Biochemist: The target is a perlucin-like protein from Haliotis: MFSLKVLVIMCSMFGTAVGECPSGYLRHEESCYALIYIKASWAEAAVYCQAVGAHLAYVETASEQNFLEGLLGRSSSSLSTGYVWLGAIEYLVRGEWQWGFKGGKVVQTWWNPGSPEYISKNGERQACLTLTRSLGFKWNDEFCDVRHNFICETDAAEPGSLVG

The starting design is an 82-residue minibinder: MSEEKKKKIRSVAQKILDRVAETGSVEAAADAIKLLNKAAKYLDGDGVSQEEFEDIIEDFKDKHDDPELKDLLDELLDIVRE

Predicted complex (target, then binder):
């Protein structure tokens, strides 16, 4: 015997697609974001996101930055480190950052005070972008081989594409 | 080094990144980041000699069998050696 609530749920399961994001992703505007609790280098994170049809998250607007600050704030105790990878790398000229290998130039930024460092102590550059827990998930440059959790981003699908 | 040479290096470096992204290889992606880090320092005259930069490019080339990537890395070596 099905209650009215059970019937409503079952109708939703047989109707149109429930969401415009893949399972496990949260929608913000026209994009979908997932926090991945695997510790990975920047390269490993980038390839992981690509393998699931996404990319390491880009942050191009204050609205996106505020959304991610909120998401990570609510998830803060679950993070493996105090940092989370985003999809930017320093590209060939000091101070110039690029989204992924093929993305556009980073224009708007949200750096922690004193970030990025131009010269590291040992001459190695921190050339990969993180969000920093201790400073409200603002931006920090980091050595790309250090292992952190990361955020994958993909475009929100049109309703018909989720049904298949 | 001339601005023309720097422009050539940047152009080929971008082609290398584009090809690396197409491979989906973690090892290639990690080597590309290492290349970018050293290229930036080489272009700035900041602690990376031509010989050291050539060694990085050769090591990258030796670790990967992709013919297009190898050709691009050879092109980069040629420019650096000009």

Where do they meet?

Structural biologist: Binder helices 1 and 2 cover a largely hydrophobic patch formed by the target's helical W42, A43 and V47 and loop residues Y91, L92 and F101. Target E90, R94, K102 and R125 add charges nearby. All structures and outcomes here are computed rather than measured, and real binding may differ.

Biochemist: What happens with Q14R and L17Q in helix 1? Binder Q14 hydrogen-bonds to target Y91 and the F101 backbone, while L17 rests against both aromatics.

Structural biologist: Predicted binding is greatly reduced, and the mutant has no reliable placement. Polar glutamine may suit that aromatic surface poorly, but neither mutation is isolated.

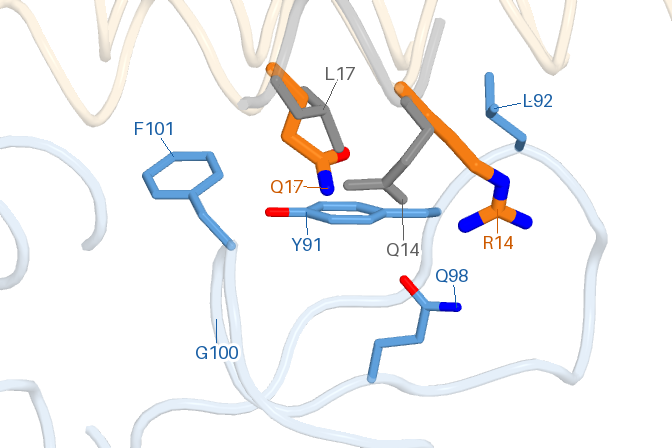
L17Q and Q14R near target Y91 and F101, with old side chains gray, new ones orange and target residues blue. Here and below, any dashes link polar atoms that lie close in one sampled model; the description keeps to bonds found in a majority of the models.

Biochemist: And Q14M and L17F at those positions, plus A39M, where alanine grazes target L92?

Structural biologist: The modelled interface deteriorates sharply. There is no dependable pose to show why.

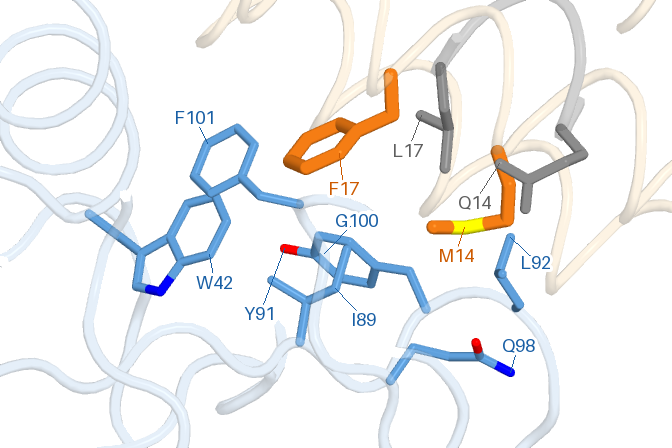
L17F and Q14M near target W42, Y91 and F101.

Biochemist: What about L17Y, D18Y and I33F? Beside binder L17, D18 touches target K102, and I33 in helix 2 meets target W42, A43, F101 and C144.

Structural biologist: Predicted binding is again much reduced, leaving the placement uncertain. The added rings may crowd the interface.

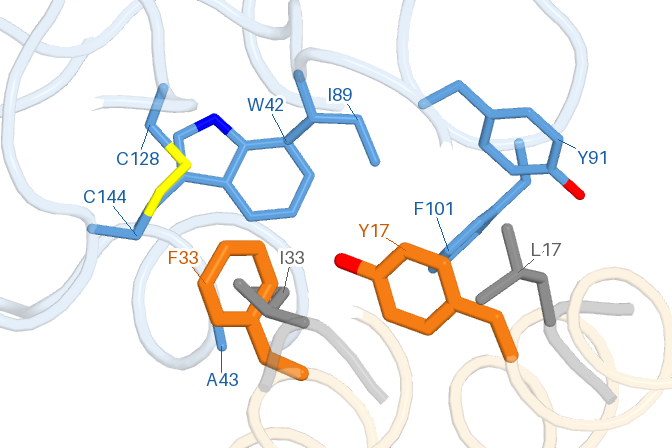
I33F and L17Y near target W42, Y91 and F101.

Biochemist: What does L17M do alone, replacing the leucine against target Y91 and F101?

Structural biologist: Predicted binding is reduced. Methionine keeps target F101 but loses Y91, and binder A29 loses target A43. In this setting, leucine seems to bridge the aromatics better.

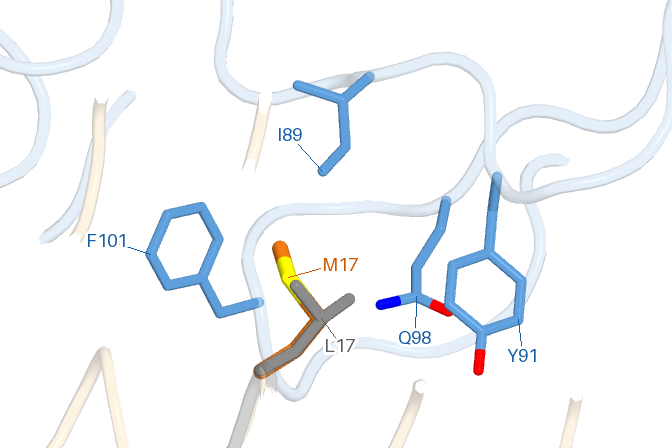
L17M near target Y91 and F101.

Biochemist: And Q14A alone, removing the glutamine that lies against target Y91 and bonds to it and F101?

Structural biologist: The modelled interface deteriorates greatly. Alanine's backbone bonds to target Y91, but the packing and the F101 bond disappear, suggesting this position needs a longer side chain.

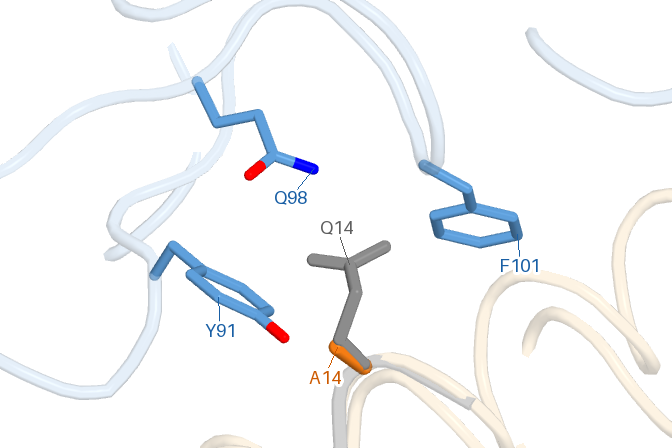
Q14A near target Y91, Q98 and F101.

Biochemist: Still on the starting design, what about A40K? That helix 2 alanine touches target L92.

Structural biologist: Predicted binding is improved, and this mutant becomes the running best. Lysine lies along target E90, Y91 and L92, hydrogen-bonds to the E90 and Y91 backbones, and forms a salt bridge with E90. These gains apparently outweigh the like charge of nearby target R125.

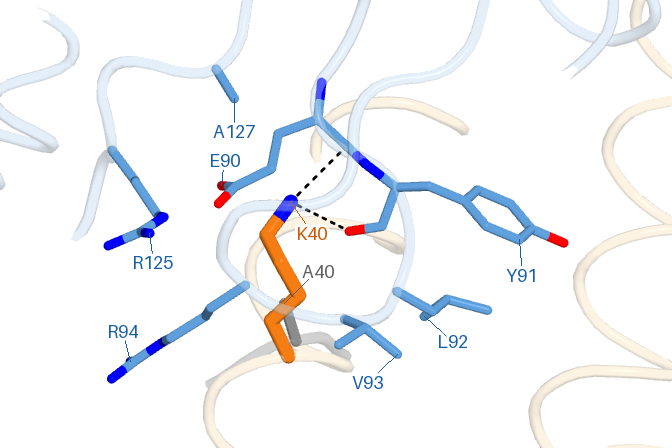
A40K near target E90, Y91, L92 and R125.

Biochemist: How do A13G, I33H and L36F fare? Binder A13 contacts target L92, I33 contacts target W42, F101 and C144, and L36 contacts target Y91 and L92.

Structural biologist: Predicted binding is greatly reduced, with no trustworthy pose. Glycine could loosen the helix, while the other mutations may disturb close packing.

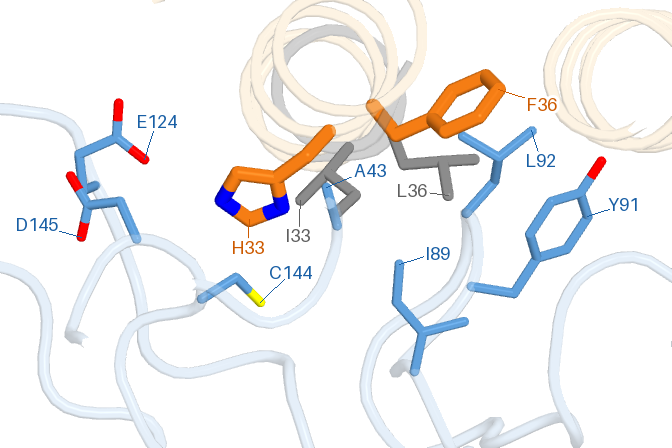
I33H and L36F near target A43, Y91, L92 and C144.

Biochemist: And S25E, at a loop serine that only brushes target V47?

Structural biologist: Predicted binding is essentially unchanged, so serine stays. Binder I33 gains target A43, but glutamate likewise only skims V47, probably too peripheral to matter.

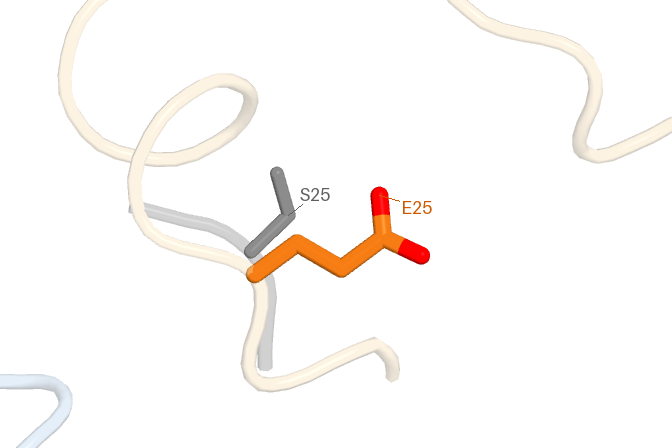
S25E, with no target residue close enough to draw.

Biochemist: What about I33F with K40L? The isoleucine sits against target W42, F101 and C144, and the lysine bonds to target E90 and Y91.

Structural biologist: The modelled interface deteriorates severely, and no clear placement emerges. Leucine cannot make lysine's polar bonds, and phenylalanine may be too bulky; either could contribute.

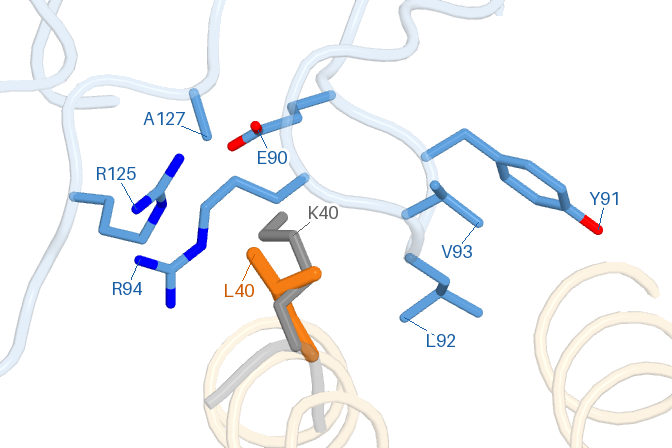
K40L near target E90, Y91 and L92.

Biochemist: And A29I, K40A and D46S? Besides that same lysine, these replace an alanine against target A43 and F101 and a loop aspartate paired with target R94.

Structural biologist: Predicted binding is reduced. Binder I29 touches the same partners, A40 keeps only target L92, and S46 has no lasting contact. The lost salt bridges plausibly matter, though contacts also shift elsewhere.

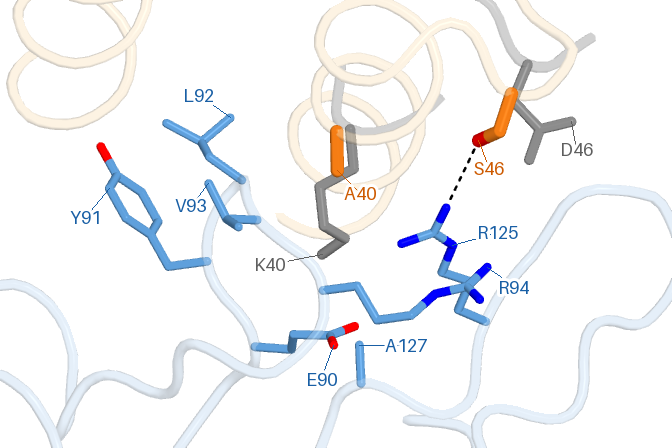
K40A and D46S near target E90, L92 and R94.

Biochemist: What of D18E, I33M and L43V? The aspartate touches target K102, the isoleucine occupies the patch around target W42, and the helix 2 leucine grazes target L92.

Structural biologist: Predicted binding is strongly reduced. Methionine adds target I89, but binder E18 scarcely reaches the target, V43 makes no stable contact, and K40 loses its bond to the target Y91 backbone. The losses may outweigh the extra packing.

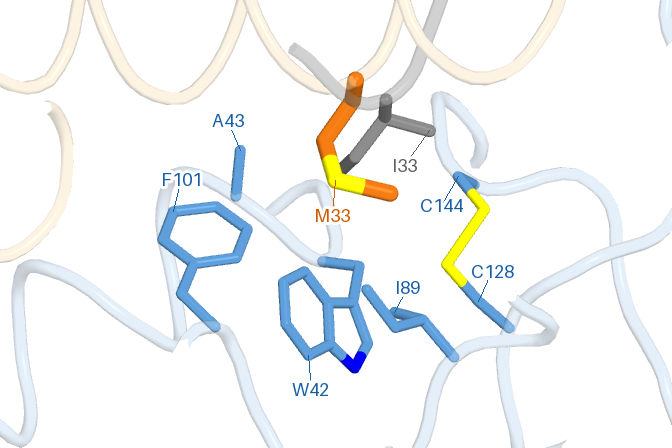
I33M near target W42, I89, F101 and C144.

Biochemist: How about A29Y and N37D in helix 2? The alanine meets target A43 and F101, while the asparagine now only brushes target E124, R125 and A127.

Structural biologist: The modelled interface improves, and both mutations join the running best. Tyrosine spreads across target W42, A43, A46, V47 and F101 and hydrogen-bonds to Q50. Binder D37 stays marginal, while K41 gains a bond to the target G123 backbone. The ring probably fills space that alanine left empty, although its effect is not isolated.

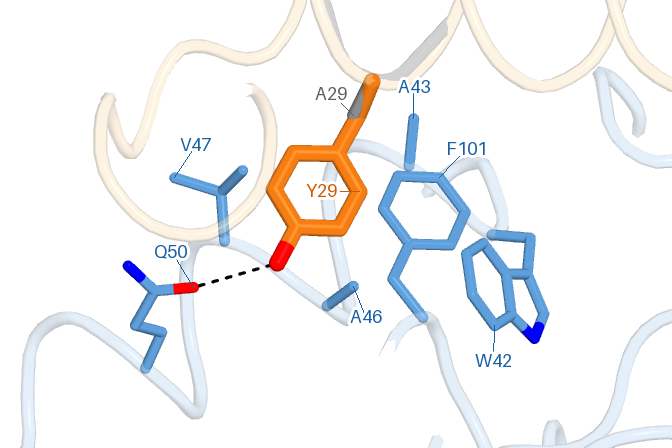
A29Y near target W42, V47, Q50 and F101.

Biochemist: What happens with Q14R, L17M and K34Y? The glutamine bonds to target Y91 and F101, the leucine lies against both, and the helix 2 lysine has no steady partner.

Structural biologist: Predicted binding is improved, so all three enter the running best. Arginine lies against target Y91 and L92, methionine now reaches both Y91 and F101, and tyrosine finds no regular partner. Binder I33 also gains target A43 and I89. Since L17M alone reduces predicted binding in the starting design, its effect may depend on its neighbours.

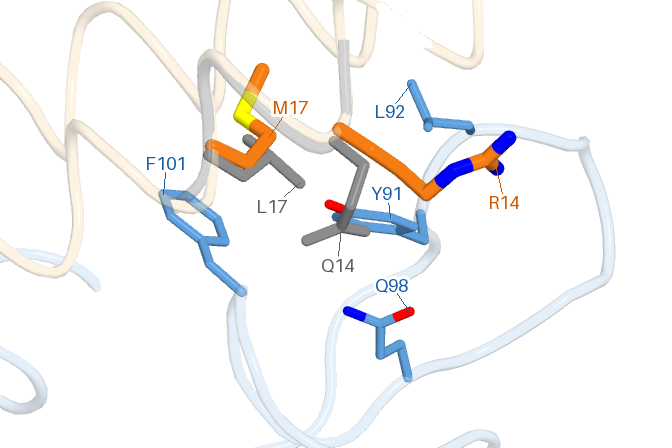
Q14R and L17M near target Y91, L92 and F101.

Biochemist: And D18N, D37N and K40A? Binder D18 touches target K102, D37 skims target G123 and R125, and K40 engages the target from E90 to R94.

Structural biologist: The modelled interface deteriorates. All the replacements make only glancing contacts. Losing lysine's bonds is a likely cause, consistent with the other mutants that remove it.

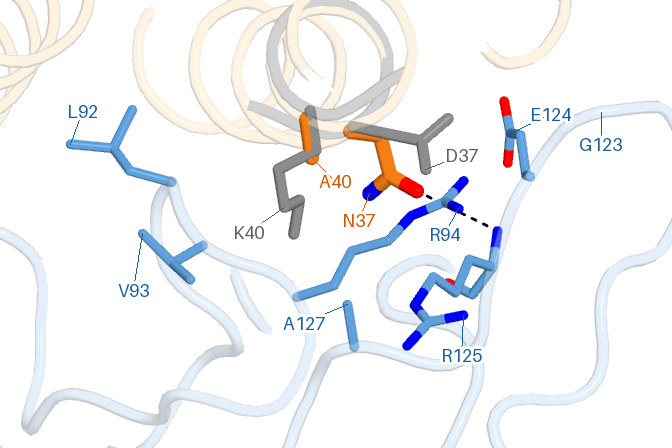
K40A and D37N near target L92, R94 and R125.

Biochemist: What about M17L, Y29A and D44A? The methionine spans target Y91 and F101, the tyrosine covers the target helix, and the helix 2 aspartate pairs with target R94.

Structural biologist: Predicted binding is greatly reduced. Leucine keeps both aromatic partners, but binder A29 retains only target A43 and F101, and A44 loses the salt bridge. The two truncations are the likelier causes.

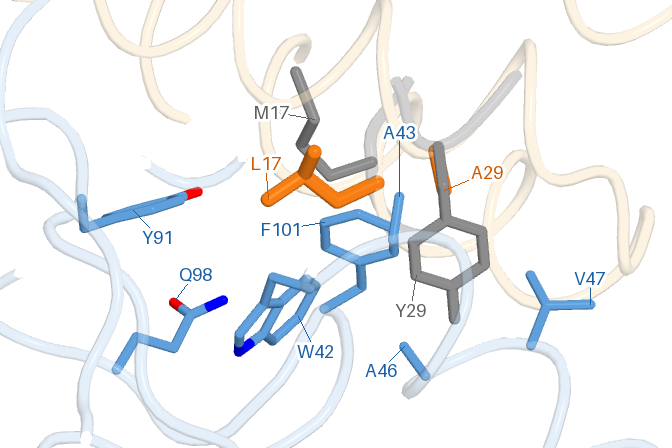
Y29A and M17L near target A43, Q50, Y91 and F101.

Biochemist: And D18G with K38H? The aspartate touches target K102, and the helix 2 lysine bonds to the target G123 backbone.

Structural biologist: Predicted binding is about unchanged, and the running best stands. Both contacts become faint, suggesting neither is essential.

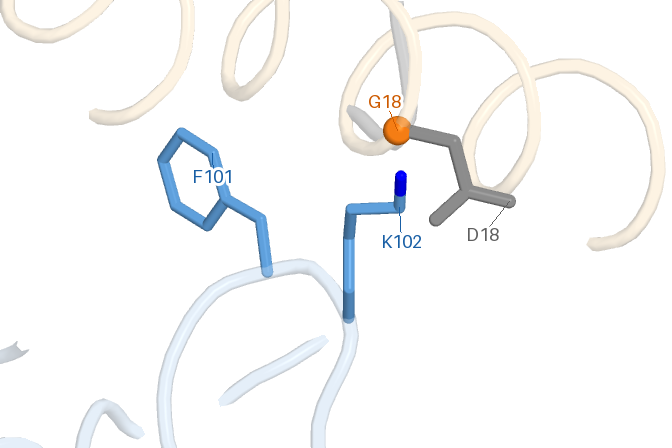
D18G near target F101 and K102.

Biochemist: Which design is best overall?

Structural biologist: The one carrying Q14R, L17M, A29Y, K34Y, N37D and A40K. Its interface is confidently modelled, and predicted binding is greatly improved over the start.

Its sequence is: MSEEKKKKIRSVARKIMDRVAETGSVEAYADAIYLLDKAKKYLDGDGVSQEEFEDIIEDFKDKHDDPELKDLLDELLDIVRE

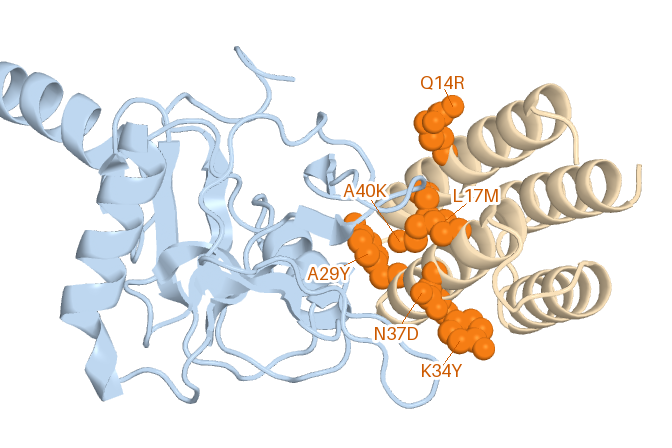
The final complex, with the target pale blue, the binder pale orange and side chains that differ from the start as orange spheres.

Biochemist: So what does this target want from a binder?

Structural biologist: The predictions favor a closely fitted hydrophobic centre. Binder A13, L36 and leucine or methionine at 17, depending on context, cover target Y91, L92 and F101, helped by a long glutamine or arginine at 14. Isoleucine at 33 suits the patch around target W42, and tyrosine at 29 covers the target helix and reaches Q50.

Around that centre, they favor lysine at 40, the only improvement isolated by a single mutation, to engage target E90 and the neighbouring backbone. Aspartates at 44 and 46 complement target R94, while binder positions 18, 25 and 38 appear more tolerant.

The predictions argue against alanine at 14 and, from combined mutations only, against aromatics or glutamine at 17, replacing I33, or giving up Y29 or K40.